The binder covers a helical stretch of its target, an antibiotic biosynthesis monooxygenase from Bacteroidota, together with the neighbouring loop and strand residues. This surface combines exposed aromatic rings, basic side chains and backbone groups available for hydrogen bonding. The binder is a 120-residue nanobody, numbered sequentially along its chain rather than by an antibody scheme.

Target sequence: MIIRIVKMTFLPEGIPDFLSLFEARKSQIRSQEGCTHLELLKDLAQDNIYFTYSYWEDPKYLEQYRNSAFFADTWAKTKALFQDKAQAWSVVREVVLA

Starting nanobody: EVQLAESGGGLVEPGGSLRLSCAASGRLFRDALMGWGRQAPGKQRELVATISTDGRTDYVDSVKGRFTISRDNAKNTVYLQMNSLKPEDTAVYYCNAILEDDSGYIDDSWGQGTQVTVSS

Modelled complex:
């Protein structure tokens, strides 16, 4: 199980367009093969910083999504709203406490 | 940095074919997700085809079965073979590259575009 975290920093004036885009696309992202969880997170201190937080059953499904035309289109539209370059991490749970 | 230059657009009759080419510069071409987008008059640009570094392809439904994307990594070139063209395919076609670097930063590039017009 892979956790994919993408940090995005938006131009403040682009935030409404980003939220509309995410609302339009979130169900299709969540329905991707191997995707088991999707959240949009907002930084507590900086209103223009958002994160996507998603779970994938296996690295192959994340790669399949990231190589899709759907991802490429969504990314291009989202990137147009950035103030800074996005950064992403693919991680596994090393320790979990109940 | 990846620089992209498209060619091969033109005027074609419905049912015709065109082959677009995208020449990329820079050593990072081999690591990029490559794609073709298009922008019809008065519409938003949309990605229609992608090809991964290992050659896996994806298409939107409106072009599936008619368009074929391919890449030649030795020549740093991506192609879009467009068959059975329809007036609805009329657009400026843009080459696209998406790259995630070793530090996790994600960037993309677009070419200048090549016009495709499908008209009788």
């Amino acid at each position: 199980m892979i956790i994919r975290i993408v940090k995005m920093t938006f131009l403040p004036e682009g935030i409404p367009d980003f939220l509309s885009l995410f609302e339009a696309r979130k169900s299709q992202i969540r329905s991707q093969e191997g995707c088991t969880h999707l959240e949009l997170l907002k930084d507590l201190a900086q209103d223009n910083i958002y994160f996507t937080y998603s779970y994938w059953e296996d690295p192959k499904y994340l790669e399949q999504y990231r190589n899709s035309a759907f991802f490429a289109d969504t990314w291009a539209k989202t990137k147009a709203l950035f103030q800074d370059k996005a950064q992403a991490w693919s991680v596994v749970r090393e320790v979990v406490l109940a | 940095e990846v620089q992209l230059a498209e060619s091969g657009g033109g005027l074609v009759e419905p049912g015709g074919s065109l082959r677009l080419s995208c020449a990329a510069s820079g050593r990072l071409f081999r690591d990029a997700l490559m794609g073709w987008g298009r922008q019809a008059p008065g519409k938003q640009r949309e990605l229609v085809a992608t090809i991964s570094t290992d050659g896996r392809t994806d298409y939107v439904d409106s072009v599936k079965g008619r368009f074929t994307i391919s890449r030649d990594n030795a020549k740093n070139t991506v192609y879009l073979q467009m068959n059975s063209l329809k007036p609805e395919d009329t657009a400026v076609y843009y080459c696209n590259a998406i790259l995630e670097d070793d530090s996790g930063y994600i960037d993309d590039s677009w070419g200048q575009g090549t016009q495709v017009t499908v008209s009788s």

The nanobody's CDR1 and CDR2 loops meet target Asn67 to Ala69, its framework lies against target Ala72 to Lys77, and CDR3 reaches from target Trp75 to the strand carrying Gln87 and Ala88. All structures and outcomes here come from comparing computed models, and none is measured. Mutations are always in the binder, and each variant is compared with the parent sequence, the best design up to that point.

## Variant 1: positions 56 and 98

With arginine 56 to tyrosine and isoleucine 98 to tyrosine, the binder is predicted to hold the target more tightly than the starting sequence. In CDR3, Ile98 packs against target Ala72 and Trp75, whereas Tyr98 lies against Phe71 and Trp75, plausibly a good aromatic match. Position 56 in CDR2 stays peripheral, grazing target Asn67 instead of Gln64. Neither mutation is isolated, and both enter the parent sequence.

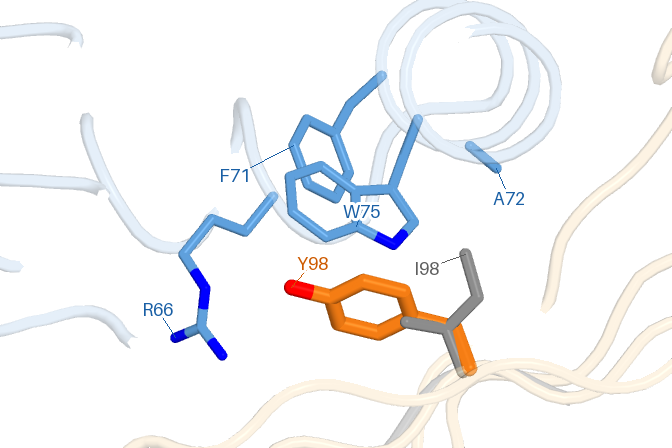
Isoleucine 98 to tyrosine near target Arg66, Phe71, Ala72 and Trp75, with the old side chain gray, the new one orange and target residues blue. In every panel, a dashed line is a polar contact in that particular model; the description keeps to bonds found in a majority of the models.

## Variant 2: position 108

For the aspartate 108 to serine variant, predicted binding deteriorates sharply. Asp108 in CDR3 engages target Lys79 through packing, a backbone hydrogen bond and a salt bridge. Serine is shorter and uncharged, so it may support that lysine poorly, though the variant yields no reliable complex to inspect. Asp108 stays.

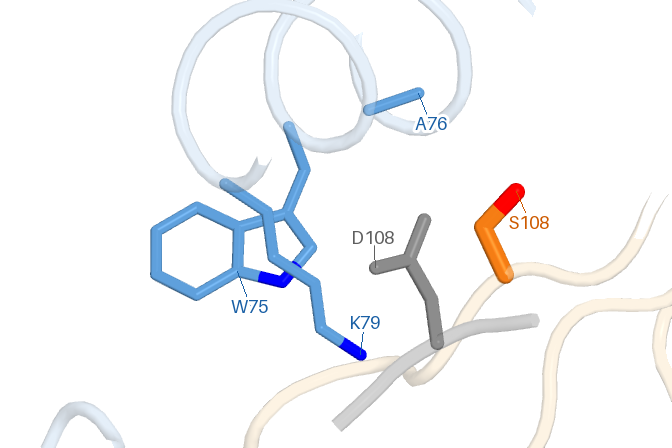
Aspartate 108 to serine near target Trp75, Ala76 and Lys79.

## Variant 3: positions 33, 52 and 56

Relative to the parent sequence, leucine 33 to threonine, serine 52 to threonine and tyrosine 56 to glutamine make a much poorer predicted binder. Thr33 in CDR1 hydrogen-bonds to target Asn67 where leucine packed against it. Thr52 in CDR2 still rests on Asn67, while Gln56 drifts out of contact. Branched threonines may fit badly around this asparagine, but the effects cannot be separated. None is kept.

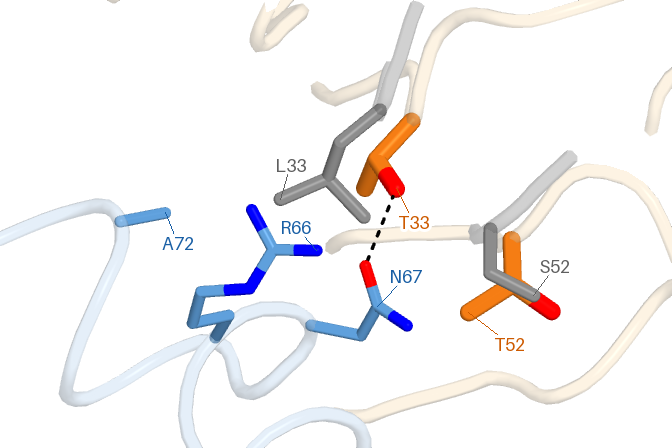
Leucine 33 and serine 52 to threonine near target Arg66, Asn67 and Ala72.

## Variant 4: positions 54 and 103

The variant with aspartate 54 to serine and serine 103 to arginine may well bind about as tightly as the parent sequence, according to the model. Position 54 in CDR2 makes no lasting contact in either form. Position 103 in CDR3 bonds to target Gln87 through its backbone, which arginine does as readily as serine. The parent sequence is unchanged.

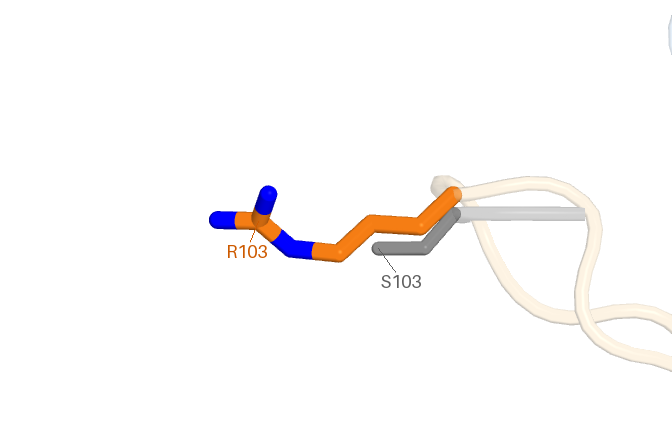
Serine 103 to arginine, with no target residue close enough to draw.

## Variant 5: positions 33, 52 and 105

For leucine 33 to tyrosine, serine 52 to alanine and tyrosine 105 to leucine together, predicted binding deteriorates. Tyr33 extends beyond target Asn67 to Arg66 and hydrogen-bonds to Glu63, and Ala52 still touches Asn67. In CDR3, however, Leu105 only brushes target Gln87, where tyrosine packed. Binder Gln44, Leu47 and Asp107 also lose interactions with target Lys77, Asp73 and Lys79, respectively, suggesting that local gains come with a shifted fit. The variant is dropped.

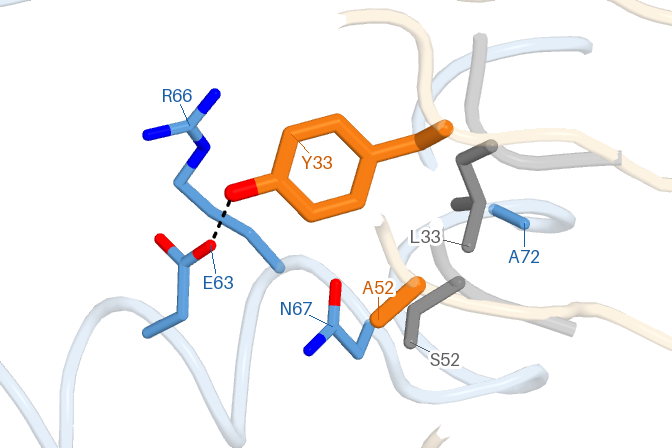
Leucine 33 to tyrosine and serine 52 to alanine near target Glu63, Arg66, Asn67 and Ala72.

## Variant 6: positions 56, 58 and 105

Tyrosine 56 to asparagine, aspartate 58 to valine and tyrosine 105 to serine make a far poorer predicted binder, with no dependable placement on the target. In the parent sequence, Asp58 of CDR2 sits against target Ser68 and hydrogen-bonds to the backbone of Ala69, which a valine side chain cannot do. Serine also lacks the ring that Tyr105 lays on target Gln87, and Asn56 replaces a marginal contact. Any could contribute, and none is retained.

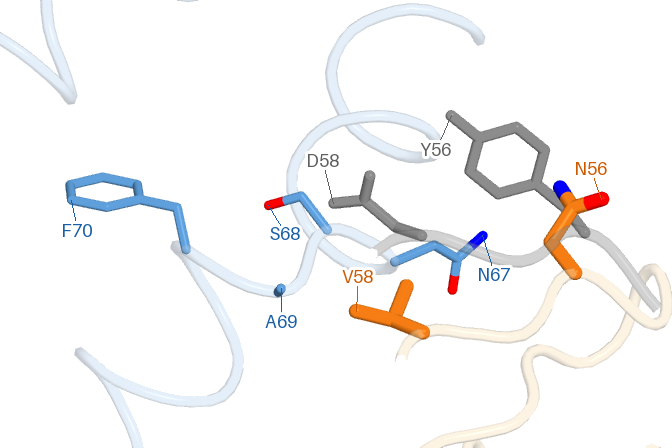
Aspartate 58 to valine and tyrosine 56 to asparagine near target Asn67, Ser68, Ala69 and Phe70.

## Variant 7: positions 58, 98 and 106

Carrying aspartate 58 to glutamate, tyrosine 98 to leucine and isoleucine 106 to leucine, the nanobody is expected to bind far less tightly. No credible complex emerges. The mutations lengthen the acid that meets the target Ala69 backbone, remove the ring against target Phe71 and Trp75, and reshape the CDR3 side chain at 106 that also touches Trp75. The cause is unresolved, and the parent sequence stands.

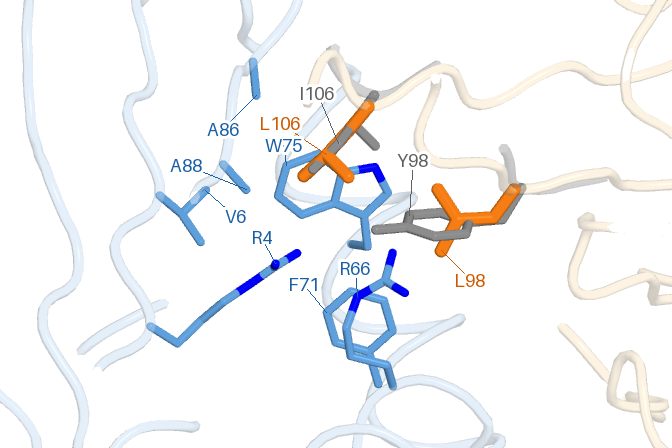
Isoleucine 106 and tyrosine 98 to leucine near target Arg4, Val6, Arg66, Phe71, Trp75, Ala86 and Ala88.

## Variant 8: positions 53, 102 and 103

For threonine 53 to proline, aspartate 102 to alanine and serine 103 to arginine, predicted binding improves. The contacts do not explain why: positions 53 and 102 have no steady partner before or after, and Arg103 keeps the backbone bond to target Gln87. Proline might stiffen CDR2, or the altered charge might suit CDR3, but no mutation can be credited individually. All three join the parent sequence.

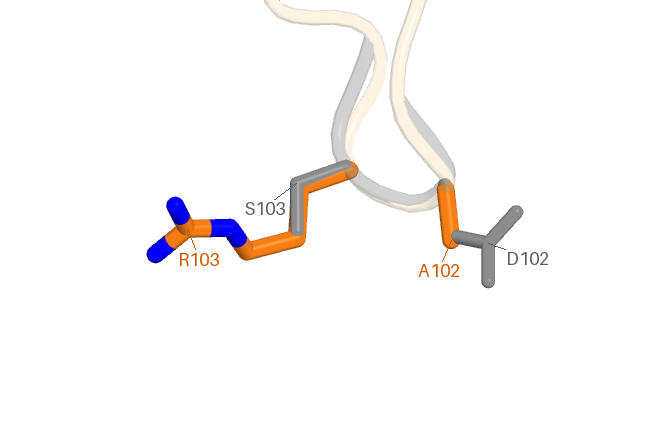
Serine 103 to arginine and aspartate 102 to alanine, with no target residue close enough to draw.

## Variant 9: positions 98, 99 and 103

Relative to the parent sequence, tyrosine 98 to isoleucine, leucine 99 to serine and arginine 103 to serine give a roughly equivalent predicted binder. Ile98 covers target Phe71 and Trp75 and adds Ala72, position 99 stays off the target, and Ser103 preserves the bond to target Gln87. Binder Asp107 loses its salt bridge to target Lys79. Neither Tyr98 nor Arg103 appears indispensable, but both remain as the parent sequence continues.

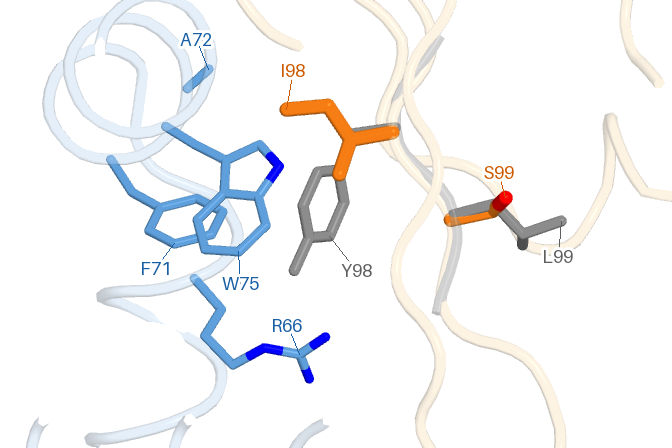
Tyrosine 98 to isoleucine and leucine 99 to serine near target Arg66, Phe71, Ala72 and Trp75.

## Variant 10: positions 33 and 100

With leucine 33 to valine and glutamate 100 to glutamine, the binder is modelled to hold the target much less tightly. Val33 still packs against target Asn67. Glu100 in CDR3 forms salt bridges with target Arg4 and Arg66, which Gln100 reduces to hydrogen bonds while adding one to the Ala88 backbone. Losing a negative charge between two arginines is a plausible cause, although the smaller valine may share responsibility. Both mutations are discarded.

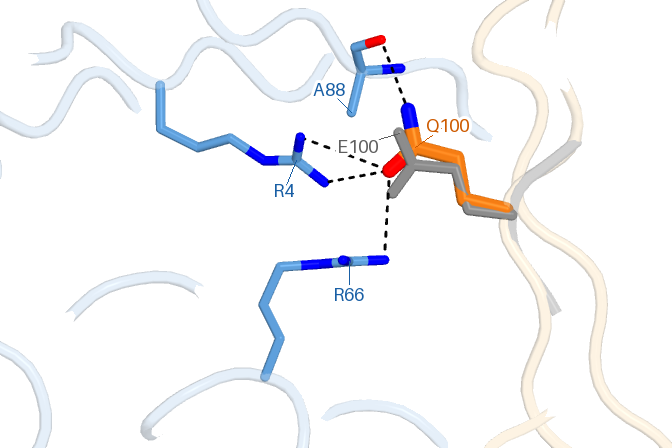
Glutamate 100 to glutamine near target Arg4, Arg66 and Ala88.

## Variant 11: position 52

For the serine 52 to aspartate variant, computed binding deteriorates greatly. Asp52 keeps the packing against target Asn67 and even adds a hydrogen bond, so the contacts alone do not account for the loss. Stripping water from a carboxylate beside a neutral partner may cost more than the bond returns. Ser52 stays.

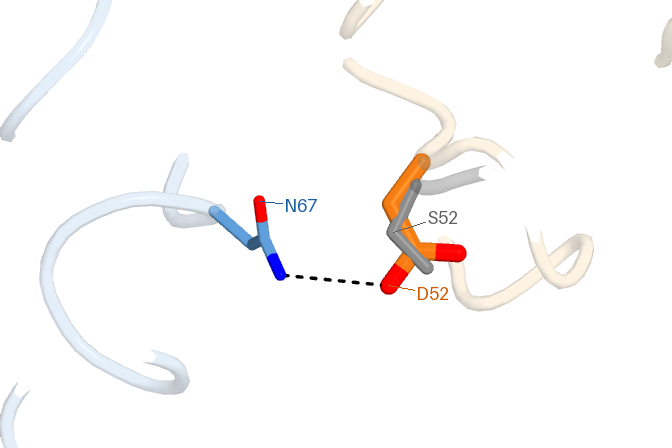
Serine 52 to aspartate beside target Asn67.

## Variant 12: position 98

Relative to the parent sequence, tyrosine 98 to histidine makes the nanobody a better predicted binder. His98 packs against target Phe71 and Trp75 just as tyrosine does. Its smaller ring may sit more comfortably there, though the contacts show no clear gain. Binder Asp108 actually loses its salt bridge to target Lys79, so that bridge seems dispensable. His98 is carried forward.

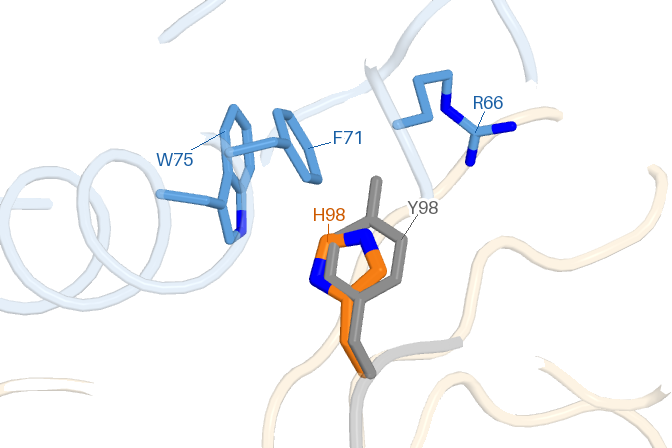
Tyrosine 98 to histidine near target Arg66, Phe71 and Trp75.

## Variant 13: position 104

Taken alone, glycine 104 to phenylalanine is predicted to loosen binding greatly. This CDR3 position keeps its backbone pairing with target Ala88, and the new ring reaches target Trp89. However, binder Arg103 loses its bond to target Gln87, and packing on target Lys85 passes from binder Asp107 to Tyr105. Glycine probably permits a loop shape that a bulky residue distorts, and it is retained.

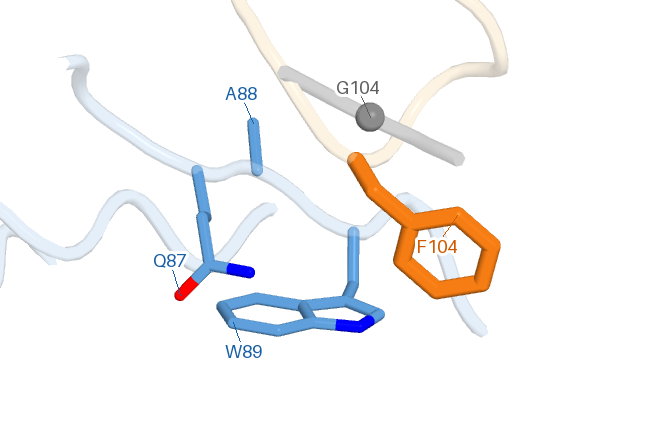
Glycine 104 to phenylalanine near target Gln87, Ala88 and Trp89.

## Variant 14: positions 58 and 59

For aspartate 58 to glutamate with tyrosine 59 to glycine, predicted binding falls steeply. Glu58 reproduces the contacts with target Ser68 and Ala69, while Gly59 gives up a faint touch on Ala69. Binder Thr50 loses its bond to the target Asn67 backbone, and binder Gln44 and Asp107 lose interactions with target Lys77 and Lys79. A longer acid or a more flexible CDR2 could displace the binder. Neither mutation is kept.

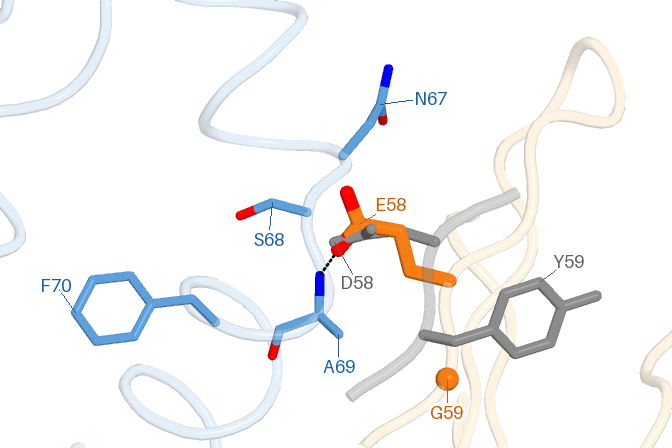
Aspartate 58 to glutamate and tyrosine 59 to glycine near target Asn67, Ser68, Ala69 and Phe70.

## Variant 15: position 106

Isoleucine 106 to leucine gives a predicted binder about equal to the parent sequence. Leu106 preserves the packing on target Trp75 and the backbone pairing with Ala86, and adds packing against Ala86 and Ala88. Either hydrophobic shape seems acceptable, which suggests that variant 7 suffers mainly from its other mutations. Ile106 remains.

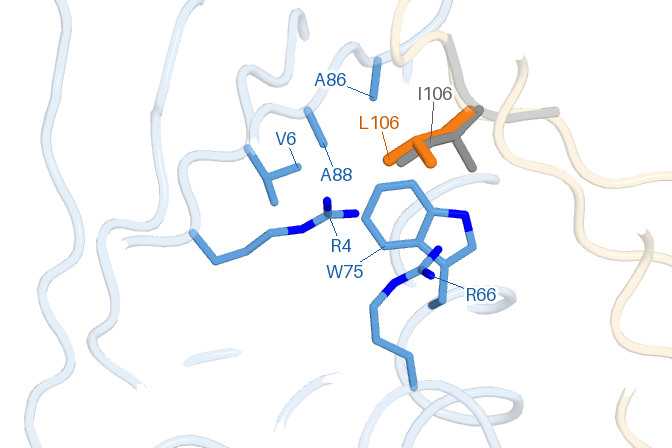
Isoleucine 106 to leucine near target Arg4, Val6, Arg66, Trp75, Ala86 and Ala88.

## Variant 16: position 108

On its own, aspartate 108 to phenylalanine is expected to weaken binding. The ring spreads over target Trp75, Ala76 and Lys79, but the backbone bond to Lys79 disappears. Neighbouring binder Asp107 also loses its salt bridge to target Lys79 and its packing on Lys85. Together with the serine result, this suggests that aspartate helps position the loop beside these lysines, and that added packing only partly compensates. Asp108 stays.

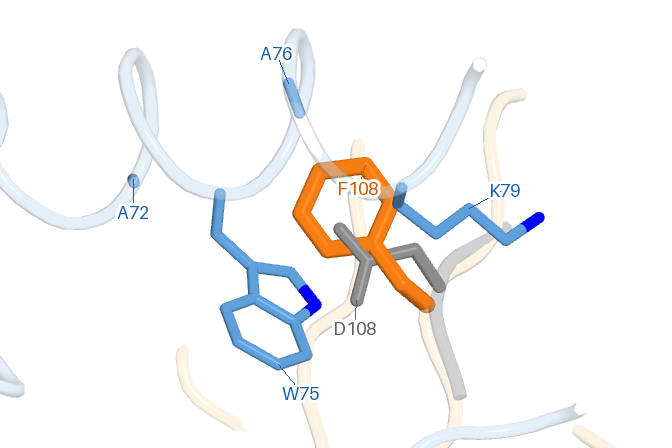
Aspartate 108 to phenylalanine near target Ala72, Trp75, Ala76 and Lys79.

## Variant 17: positions 56, 98 and 106

For tyrosine 56 to phenylalanine, histidine 98 to arginine and isoleucine 106 to threonine, predicted binding deteriorates severely, and no reliable complex forms. Phe56 alters only a fringe contact with target Asn67. The other two put a charged and a polar side chain where the parent sequence packs against target Trp75, and Arg98 might also repel target Arg66. These explanations remain untested, and the variant is dropped.

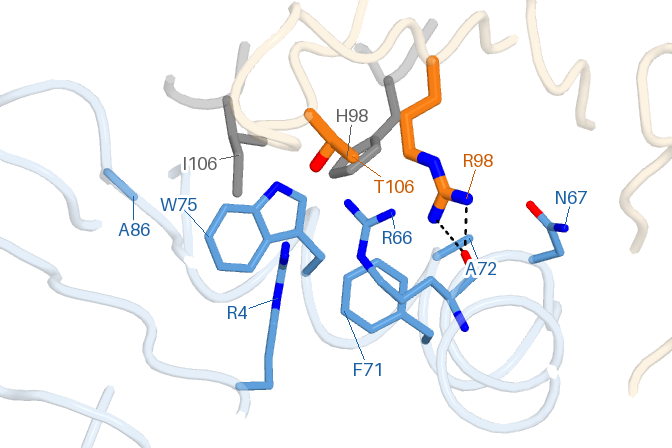
Isoleucine 106 to threonine and histidine 98 to arginine near target Arg4, Arg66, Phe71, Trp75 and Ala86.

## What the target wants from a binder

The best design is variant 12, which carries Pro53, Tyr56, His98, Ala102 and Arg103. It is predicted to bind far better than the starting nanobody, with a confidently modelled interface.

Final nanobody: EVQLAESGGGLVEPGGSLRLSCAASGRLFRDALMGWGRQAPGKQRELVATISPDGYTDYVDSVKGRFTISRDNAKNTVYLQMNSLKPEDTAVYYCNAHLEDARGYIDDSWGQGTQVTVSS

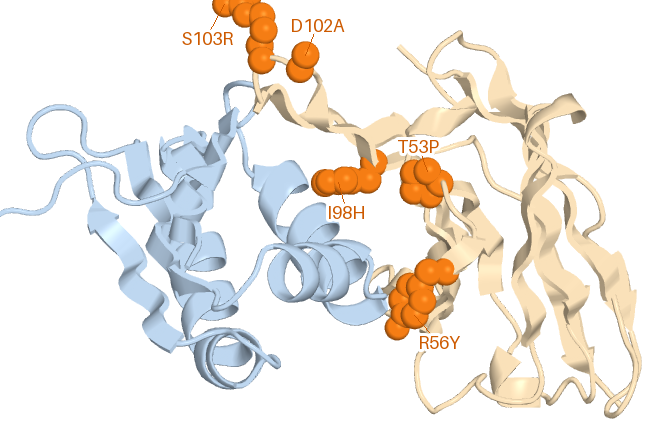
The final complex, with the target pale blue, the binder pale orange and side chains that differ from the start as orange spheres.

The predictions favor a CDR3 that covers target Phe71 and Trp75 with a compact ring at 98, histidine being the best supported, and isoleucine or leucine at 106. Binder positions 103, 104 and 106 hydrogen-bond through their backbones to target Gln87, Ala88 and Ala86. Position 103 accepts serine or arginine, while 104 is best left as glycine and Tyr105 packs on Gln87. Acids suit the basic patches: binder Glu100 meets target Arg4 and Arg66, and binder Asp107 and Asp108 sit by the target's Lys79 and Lys85 patch.

Around target Asn67 to Ala69, the models favor keeping binder Leu33, Thr50, Ser52 and Asp58, although Ser52 is the only one tested alone. Framework Gln44, Arg45, Leu47 and Trp110 complete the interface along the target helix and are never varied. The predictions argue against charge at 52, bulk at 104, removing the acids at 100 or 108, and adding a local contact at the expense of the interactions around it.